# Mutating a minibinder against an asterid GrpE protein homolog

The binder covered a patch of strands and adjoining loops on a GrpE protein homolog from asterids, a largely nonpolar surface with charged residues around its edge. All structures were modelled, and every gain, loss or lack of change described here is a computed estimate rather than a measurement.

Target sequence: MKEKALRSYAEMENVMNRTKREAENSKKFAIQNFVKSLLDVADNMERASSVVKESFSKIDESKDTVGAVPLLKTLLEGVEMTDKQLSEVFKKFGVGKYDPTNEEFDPNKHNAVFQVPDPKKAPGMVAVCLKSGYTLHDRIIRPAEVGVTVAMESTKVD

Starting binder, 65 residues in three helices: MSDRELRRLARAFLRANLAKFRREGRPDEELVEEIRYYAREYFRDDPAAFRRFMELFLEELRRAQ

Structure prediction before any mutation:
């Protein structure tokens, strides 16, 4: 009878400790589905920032007779600041972004969506990151979408 | 990069990916956009090479129909 009571008490303590750990993990990852829903927005912001910056660099400012360049510069700065602020808010809540370009391909962290035959790079490297990967604390919530290098067959170039 | 080298590269991309994309049910247009995204950065300092590479890739894709 005393031995049975001690086992029941120990089992209750084990359940309480497991429940406490589960509650803490639930709090830690409570925002996971919300963050996942925002990742397409984050991708679009990152793309918008990149496209505007590239397009702006090609504009000849000396031919701007209507004041378009100052307006575009202000817009670019606003888009870039918003992208940076989103990234900082993400970091504050434990959301990490990673771009594995030029790293070795890792199937646990990367999703290879196409192959890149590049004679200048070793096979099995991340040649390009099409969508950034995201983590929430130590959990990968979206792998990076990447192009992975493959061997380029050389037949007539020497 | 010469026109011959650009065509060789375009063929290599097609050979590496076309069968994979089609087997996965991904349309040819998706492959074109993935290649365009990569080539834009690869040839960022040579817009003429970028445009020529894309022309050659599309030409090779049509021949593979």
């Amino acid at each position: 009878m005393k031995e049975k009571a001690l086992r029941s008490y120990a089992e209750m303590e084990n359940v309480m400790n497991r429940t406490k750990r589960e509650a803490e993990n639930s709090k830690k990852f409570a925002i996971q589905n919300f963050v996942k829903s925002l990742l397409d927005v984050a991708d679009n912001m990152e793309r918008a920032s990149s496209v505007v910056k590239e397009s702006f660099s090609k504009i000849d400012e000396s031919k701007d007779t209507v004041g378009a360049v100052p307006l575009l510069k202000t817009l670019l700065e606003g888009v870039e600041m918003t992208d940076k602020q989103l990234s900082e808010v993400f970091k504050k809540f434990g959301v990490g972004k990673y771009d594995p370009t030029n790293e070795e391909f890792d199937p646990n962290k990367h999703n290879a969506v196409f192959q890149v035959p590049d004679p200048k790079k070793a096979p099995g490297m991340v040649a390009v990151c099409l969508k950034s990967g995201y983590t929430l604390h130590d959990r990968i919530i979206r792998p990076a979408e990447v192009g992975v290098t493959v061997a380029m067959e050389s037949t007539k170039v020497d | 990069m010469s026109d011959r080298e650009l065509r060789r590269l375009a063929r290599a991309f097609l050979r590496a990916n076309l069968a994979k994309f089609r087997r996965e049910g991904r349309p040819d247009e998706e492959l074109v956009e993935e290649i365009r995204y990569y080539a834009r950065e690869y040839f960022r300092d040579d817009p003429a090479a970028f445009r020529r590479f894309m022309e050659l890739f599309l030409e090779e894709l049509r021949r593979a129909q």

The target's strands presented F114, Q115, V116, V128 and L130, and its loops added V113, P117, D118 and M152. The binder met them with its first two helices and the loop between. Each mutant was built on the running best, initially the starting binder, and compared with it.

## 1. L9F, R26L and R40K

In the binder, L9 of helix 1 rested against target M152, loop residue R26 touched target V113 and hydrogen-bonded to its backbone, and R40 of helix 2 grazed target E54.

The mutant was a poorer predicted binder and was set aside. K40 formed a salt bridge with E54, but F9 only brushed the target and L26 lost contact. Leucine's side chain cannot hydrogen-bond, which may have contributed, although the mutations were not separated.

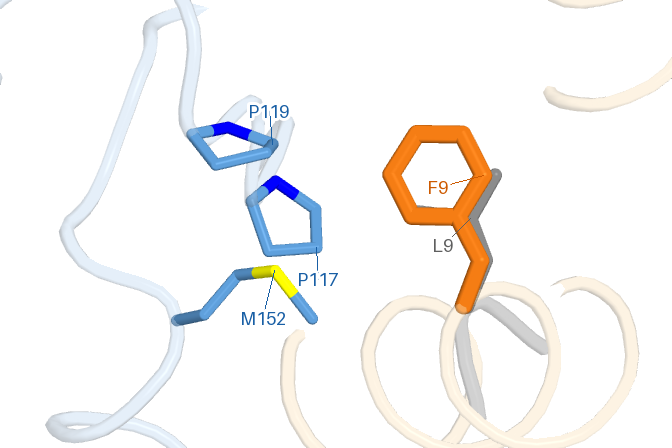
L9F near target P117, P119 and M152, with the old side chain gray, the new one orange and target residues blue. Each close-up shows one of several predicted models, with close polar atoms joined by dashes; the text goes by what most predictions agree on, which may be fewer bonds.

## 2. E34P

Binder E34, in helix 2, lay against the ring of target F114.

With proline there, the design was expected to be a stronger binder and became the running best. P34 touched both F114 and L130. Elsewhere, binder R15 gained a salt bridge with target E153, while R26 kept only its hydrogen bond to V113. A small nonpolar residue probably suited this hydrophobic spot better than a carboxylate, despite proline's tendency to disturb helices.

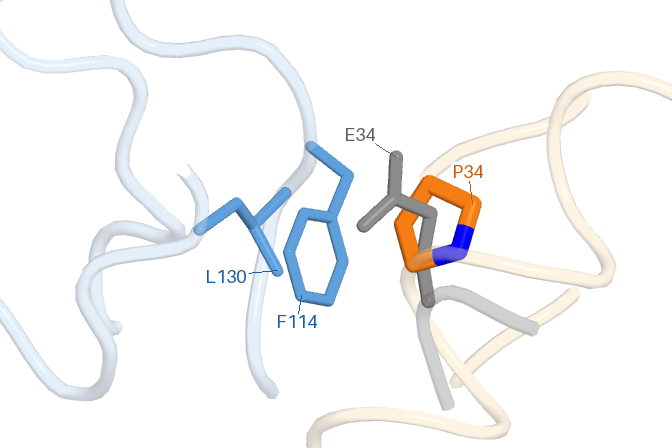
E34P with target F114 and L130.

## 3. R4E, R8Q and F21Y

All three sites lay in binder helix 1. R4 had no persistent partner, R8 touched and hydrogen-bonded to target T155, and F21 leaned on target F114.

The result was an equally good predicted binder, so the running best stood. Neither E4 nor Q8 engaged the target, and Y21 exchanged the F114 contact for a hydrogen bond to the V113 backbone. The bond to T155 appeared dispensable, unless the new one compensated.

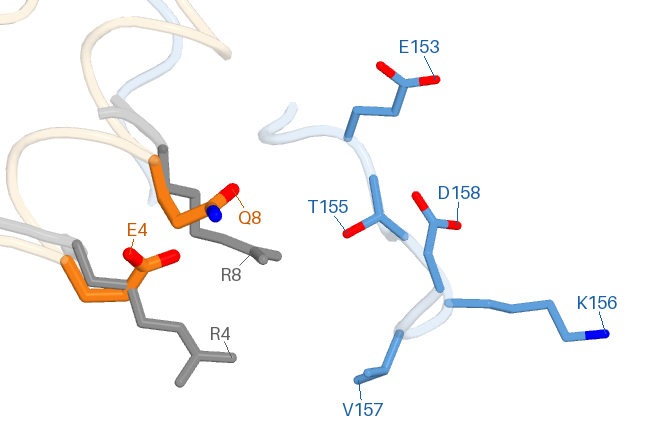
R8Q and R4E near target E153, T155 and K156.

## 4. F13R

Binder F13, in helix 1, covered target V116 and P117.

Arginine gave a poorer predicted binder and was not kept. R13 still touched P117 and hydrogen-bonded to its backbone, but left V116. Binder Y38 shifted from F114 toward A127, D118 and K121, and the R15 salt bridge disappeared. New polar contacts apparently could not repay the loss of a hydrophobic ring over this nonpolar patch.

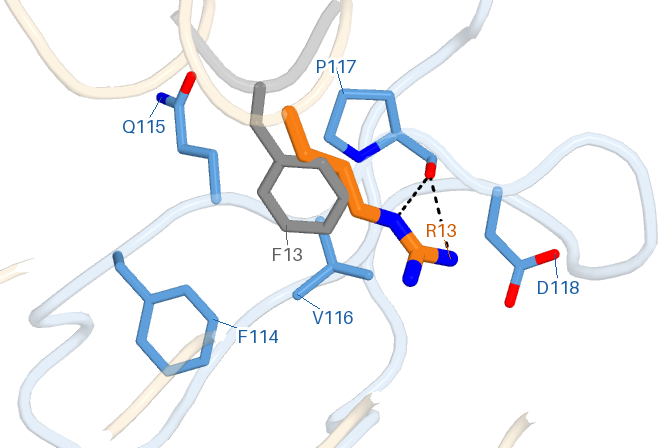
F13R with target V116, P117 and their neighbours.

## 5. Y38I

From helix 2, binder Y38 spanned target F114, V116 and V128.

This mutant was expected to be a weaker binder and was dropped. I38 retained F114 and V128 but not V116. Binder F13 reached F114, Y42 hydrogen-bonded to target D118, and the R15 salt bridge was lost. A short, branched side chain probably fitted less well than tyrosine, which offers a flat ring and a hydroxyl able to reach D118.

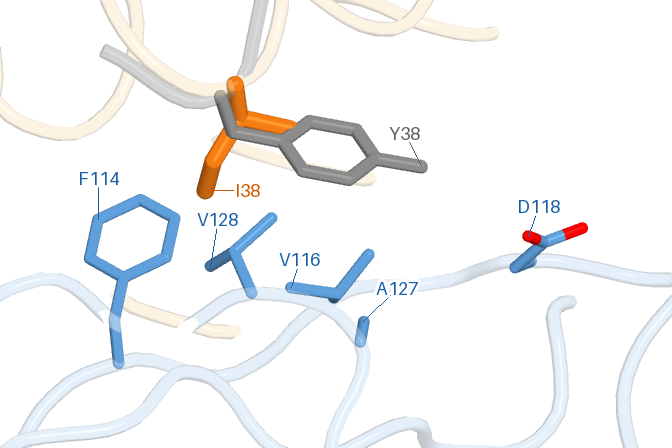
Y38I among target F114, V116, D118 and V128.

## 6. R15Q

Binder R15, in helix 1, formed a salt bridge with target E153.

The glutamine mutant was expected to bind about as well, leaving the running best unchanged. Q15 made no lasting contact, while binder Y38 traded F114 for a hydrogen bond to D118. The salt bridge seemed to add little, as is common for charge pairs exposed to water.

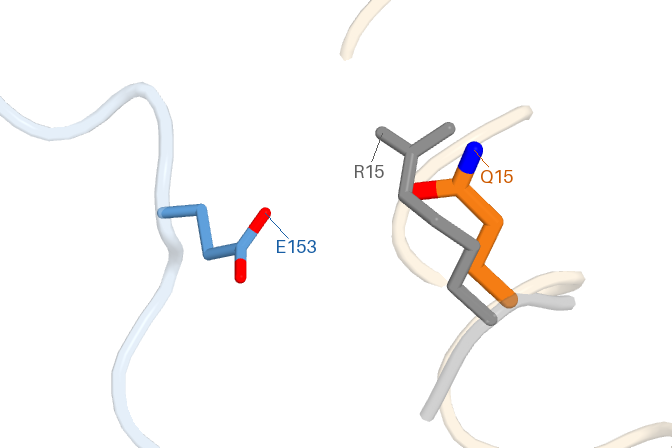
R15Q beside target E153.

## 7. E5M, L9K and Y38F

In binder helix 1, E5 was clear of the target and L9 skimmed P117 and M152. Y38 lay across target F114, V116 and V128.

Together these made a poorer predicted binder, and none was retained. M5 and K9 had no stable contacts, F38 held only V116 and V128, and the R15 salt bridge was absent. Either the missing hydroxyl at position 38 or a charge near nonpolar residues at position 9 could have been responsible.

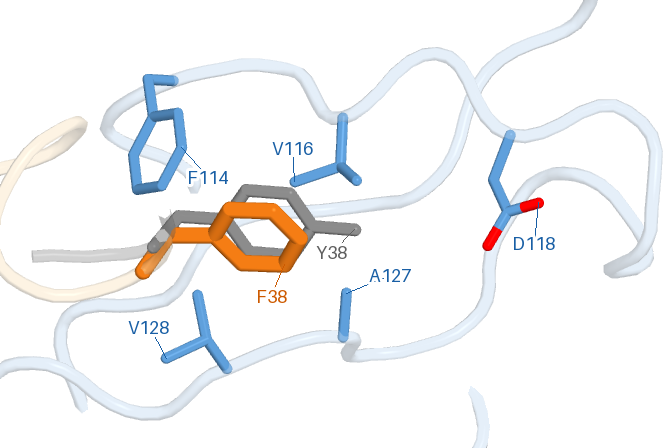
Y38F among target F114, V116, D118 and V128.

## 8. R4S, R26E and Y37L

Binder R4 was free of the target, R26 hydrogen-bonded to the V113 backbone, and Y37 of helix 2 rested on V128 and L130.

A weaker binder was expected from this combination, which was discarded. S4 and E26 made no lasting contact, and L37 only grazed the tyrosine's partners. Binder Y38 moved from F114 and V128 toward D118 and A127. As in mutant 1, losing the R26 hydrogen bond accompanied a decline, without being isolated as its cause.

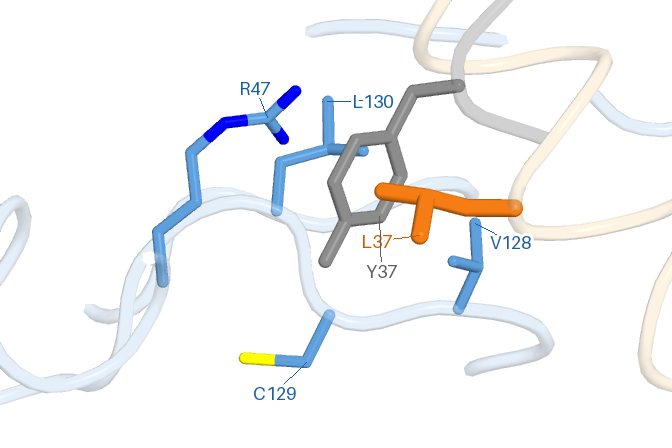
Y37L near target V128, C129 and L130.

## 9. R4L, F13Y and I35E

Binder R4 had no target partner, F13 covered V116 and P117, and I35 of helix 2 pressed against F114.

The mutant was a far poorer predicted binder and went no further. Y13 turned from its former partners to F114, while L4 and E35 were out of contact. Binder Y42 reached target D118 and K120. A charge beside the hydrophobic F114 ring was a plausible cause, as was the uncovering of V116 and P117.

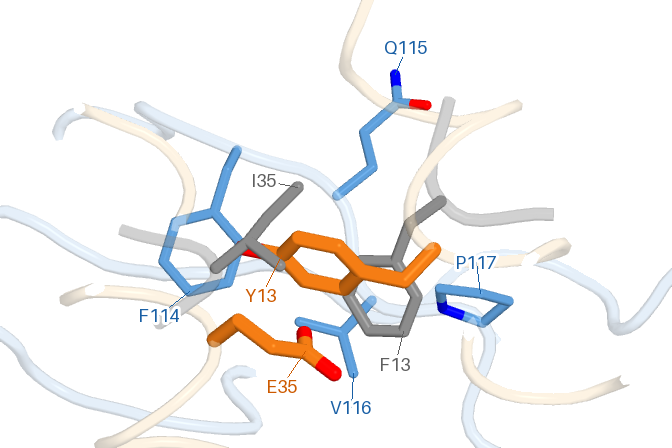
F13Y and I35E near target F114, V116 and P117.

## 10. A12Y, A16Y and P34Y

Binder A12 sat against target P117, A16 lightly touched Q115, P117 and V150, and P34 contacted F114 and L130.

With three tyrosines added, the design was expected to be a much weaker binder and was rejected. It adopted a different pose. Y12 met P117, V150 and E153, hydrogen-bonding to the E153 backbone, Y16 lay along A112 to Q115, and Y34 touched V113. The original arrangement probably lacked room for at least one of these rings.

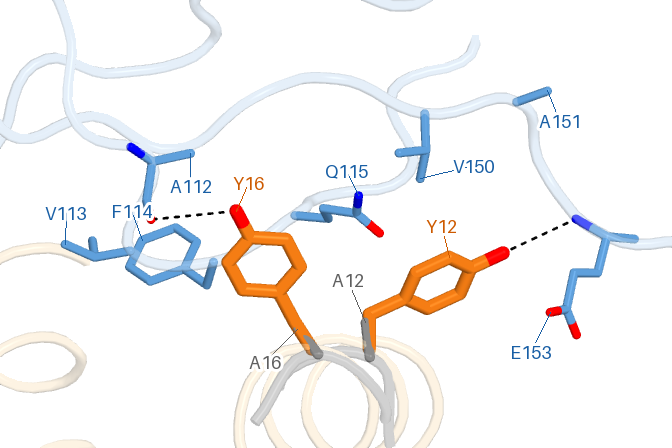
A12Y and A16Y near target A112 to Q115, V150 and E153, with the old binder laid onto the new pose.

## 11. A16G, I35S and Y37A

Binder A16 skimmed target Q115, P117 and V150, I35 contacted F114, and Y37 covered V128 and L130.

Shrinking all three produced a far poorer predicted binder, so the running best remained. G16, S35 and A37 only brushed Q115, F114 and V128, respectively. Binder F13 and L31 replaced F21 and Y38 against F114, and a salt bridge from R40 to E54 appeared as that of R15 vanished. Too much nonpolar surface may have been removed, and glycine may also have loosened helix 1.

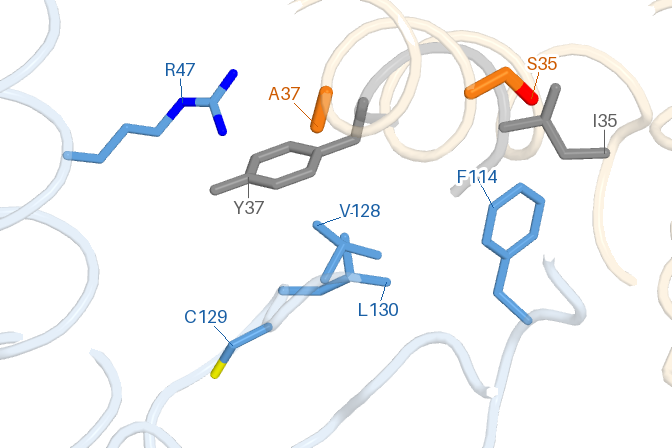
Y37A and I35S near target F114, V128 and L130.

## 12. Y37I

Binder Y37 lay over target V128 and L130.

Isoleucine made neither a better nor a poorer predicted binder and was not adopted here. I37 touched L130 alone. Binder Y38 gave up F114 and hydrogen-bonded to D118, and Y42 reached K120. An aromatic ring was evidently unnecessary at position 37, perhaps because isoleucine still covered L130.

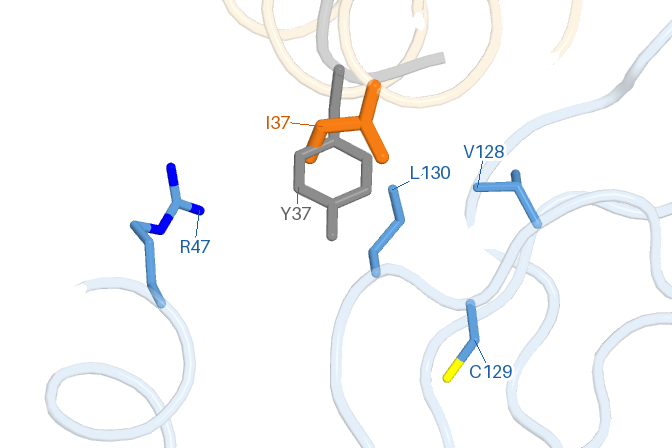
Y37I near target V128, C129 and L130.

## 13. E5A, L9F and Y38I

Binder E5 had no partner, L9 grazed target P117 and M152, and Y38 contacted F114, V116 and V128.

This set was expected to yield a much weaker binder and was not carried forward. A5 stayed free, F9 settled on M152, and I38 kept all the tyrosine's partners. Binder Y42 bonded to D118, and the R15 salt bridge was lost. These contacts did not explain so large a decline, although both Y38I and L9F had appeared in earlier losses.

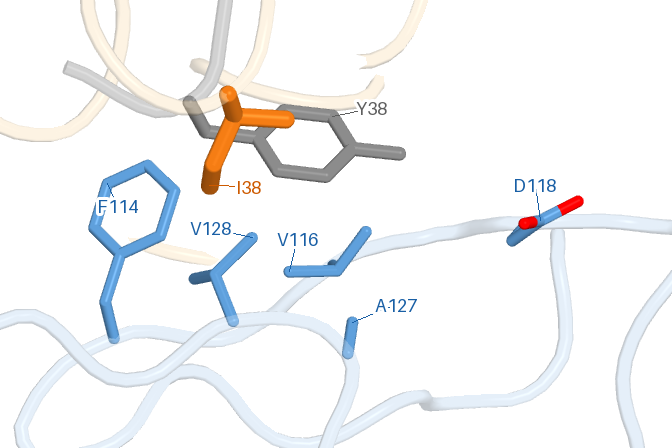
Y38I with target F114, V116, A127 and V128.

## 14. R4L, R8Y and P34A

Binder R4 was unengaged, R8 hydrogen-bonded to target T155, and P34 sat against F114 and L130.

Expected binding strength was essentially unchanged, and the running best was retained. L4 remained free, Y8 touched M152, and A34 contacted only F114. Binder R26 regained its packing against V113, Y38 bonded to D118, and R15 released E153. Tolerance of alanine suggested that the gain in mutant 2 owed more to replacing glutamate than to proline itself, though the other mutations could have masked a cost.

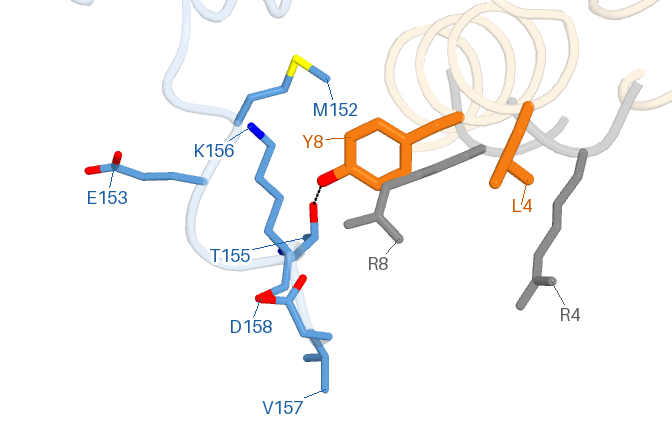
R8Y and R4L near target M152, E153 and T155.

## 15. K20A, I35V and Y37I

Binder K20, in helix 1, brushed target A112, V113 and Q115. I35 contacted F114, and Y37 covered V128 and L130.

The mutant was a better predicted binder and became the running best, with all three mutations carried forward. A20 left the target, V35 only grazed F114, and I37 rested on L130. Binder F13 and L31 closed onto F114, Y38 traded F114 for a hydrogen bond to D118, and the R15 salt bridge was lost. Modest trimming may have let the helices settle more snugly. Since Y37I alone was neutral, the gain probably required K20A, I35V or both.

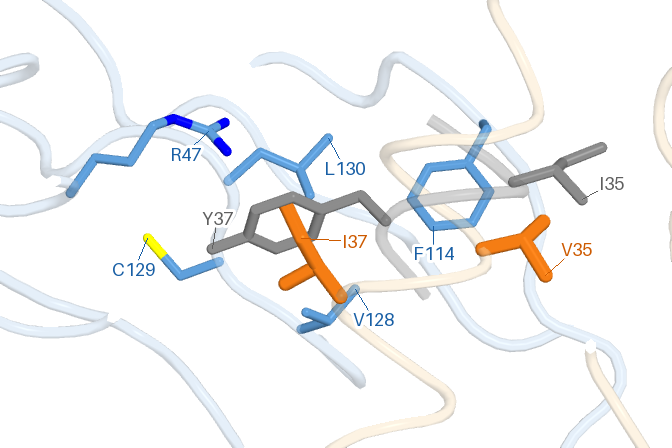
Y37I and I35V near target F114, V128 and L130.

## 16. L9M, D28M and F57H

Binder L9 touched target M152, whereas D28 of helix 2 and F57 of helix 3 lay outside the interface.

A comparable predicted binder resulted, and the mutations were not kept. None of the new residues held a target contact, and binder V35 replaced F13 against F114. The contact between L9 and M152 therefore seemed minor.

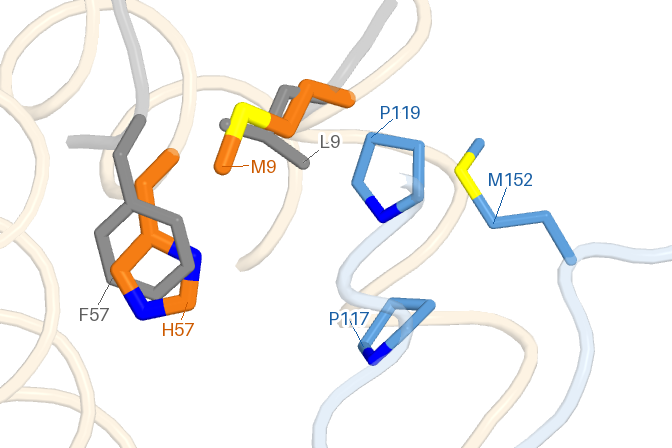
L9M and F57H, with target P117, P119 and M152.

## 17. L61V

Binder L61, in helix 3, had no stable contact with the target.

The valine mutant was expected to be no stronger or weaker a binder, and the running best stood. V61 also stayed clear of the target, consistent with a conservative change away from the interface.

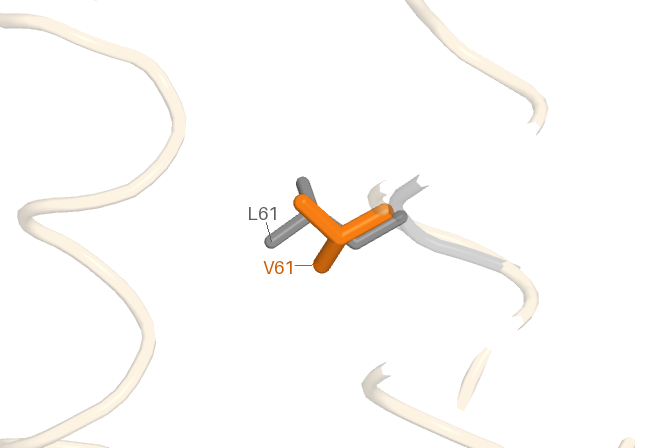
L61V, with no target residue close enough to be drawn.

## The best design and what the target favors

The overall best was mutant 15, carrying K20A, E34P, I35V and Y37I. It was a far better predicted binder than the start, and its interface was modelled with confidence.

Final binder: MSDRELRRLARAFLRANLAAFRREGRPDEELVEPVRIYAREYFRDDPAAFRRFMELFLEELRRAQ

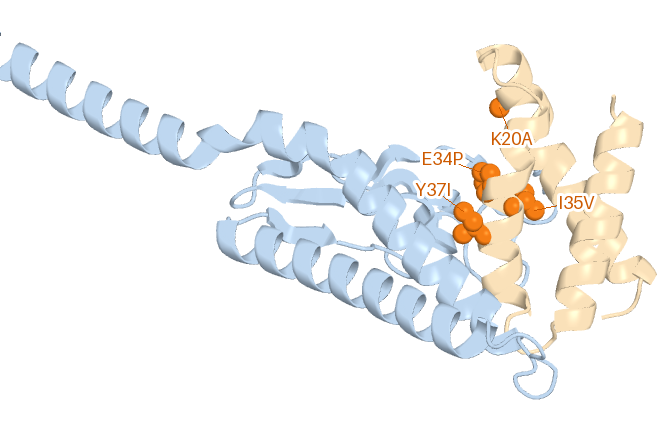
The final complex, with the target pale blue, the binder pale orange and side chains that differ from the start as orange spheres.

The predictions favored nonpolar cover over the target's strands. Binder F13, F21, L31 and P34 surrounded target F114, F13 also covered V116 and P117, and P34 and I37 met L130. Phenylalanine suited position 13, and tyrosine suited position 38, where it lay over V116, A127 and V128 and hydrogen-bonded to D118. Position 34 favored a small uncharged residue, while valine or isoleucine served at 35 and isoleucine or tyrosine at 37.

Around this core, binder N17 and R26 hydrogen-bonded to the target backbone at Q115 and V113. N17 was never varied, and R26 was replaced only in combinations, both unfavorable. Binder Y42 touched D118 and K120, and R40 paired with E54 despite the like charge of nearby K58. Binder positions 4, 8, 15 and 61 tolerated change.

The predictions argued against arginine at binder position 13, glutamate at 34 and replacing Y38. Less certainly, because the mutations came in groups, they disfavored bulky rings at 12, 16 and 34, a charge at 35, and cutting 16, 35 and 37 down to very small residues. Extra hydrogen bonds or salt bridges did not rescue mutants that disturbed the nonpolar fit.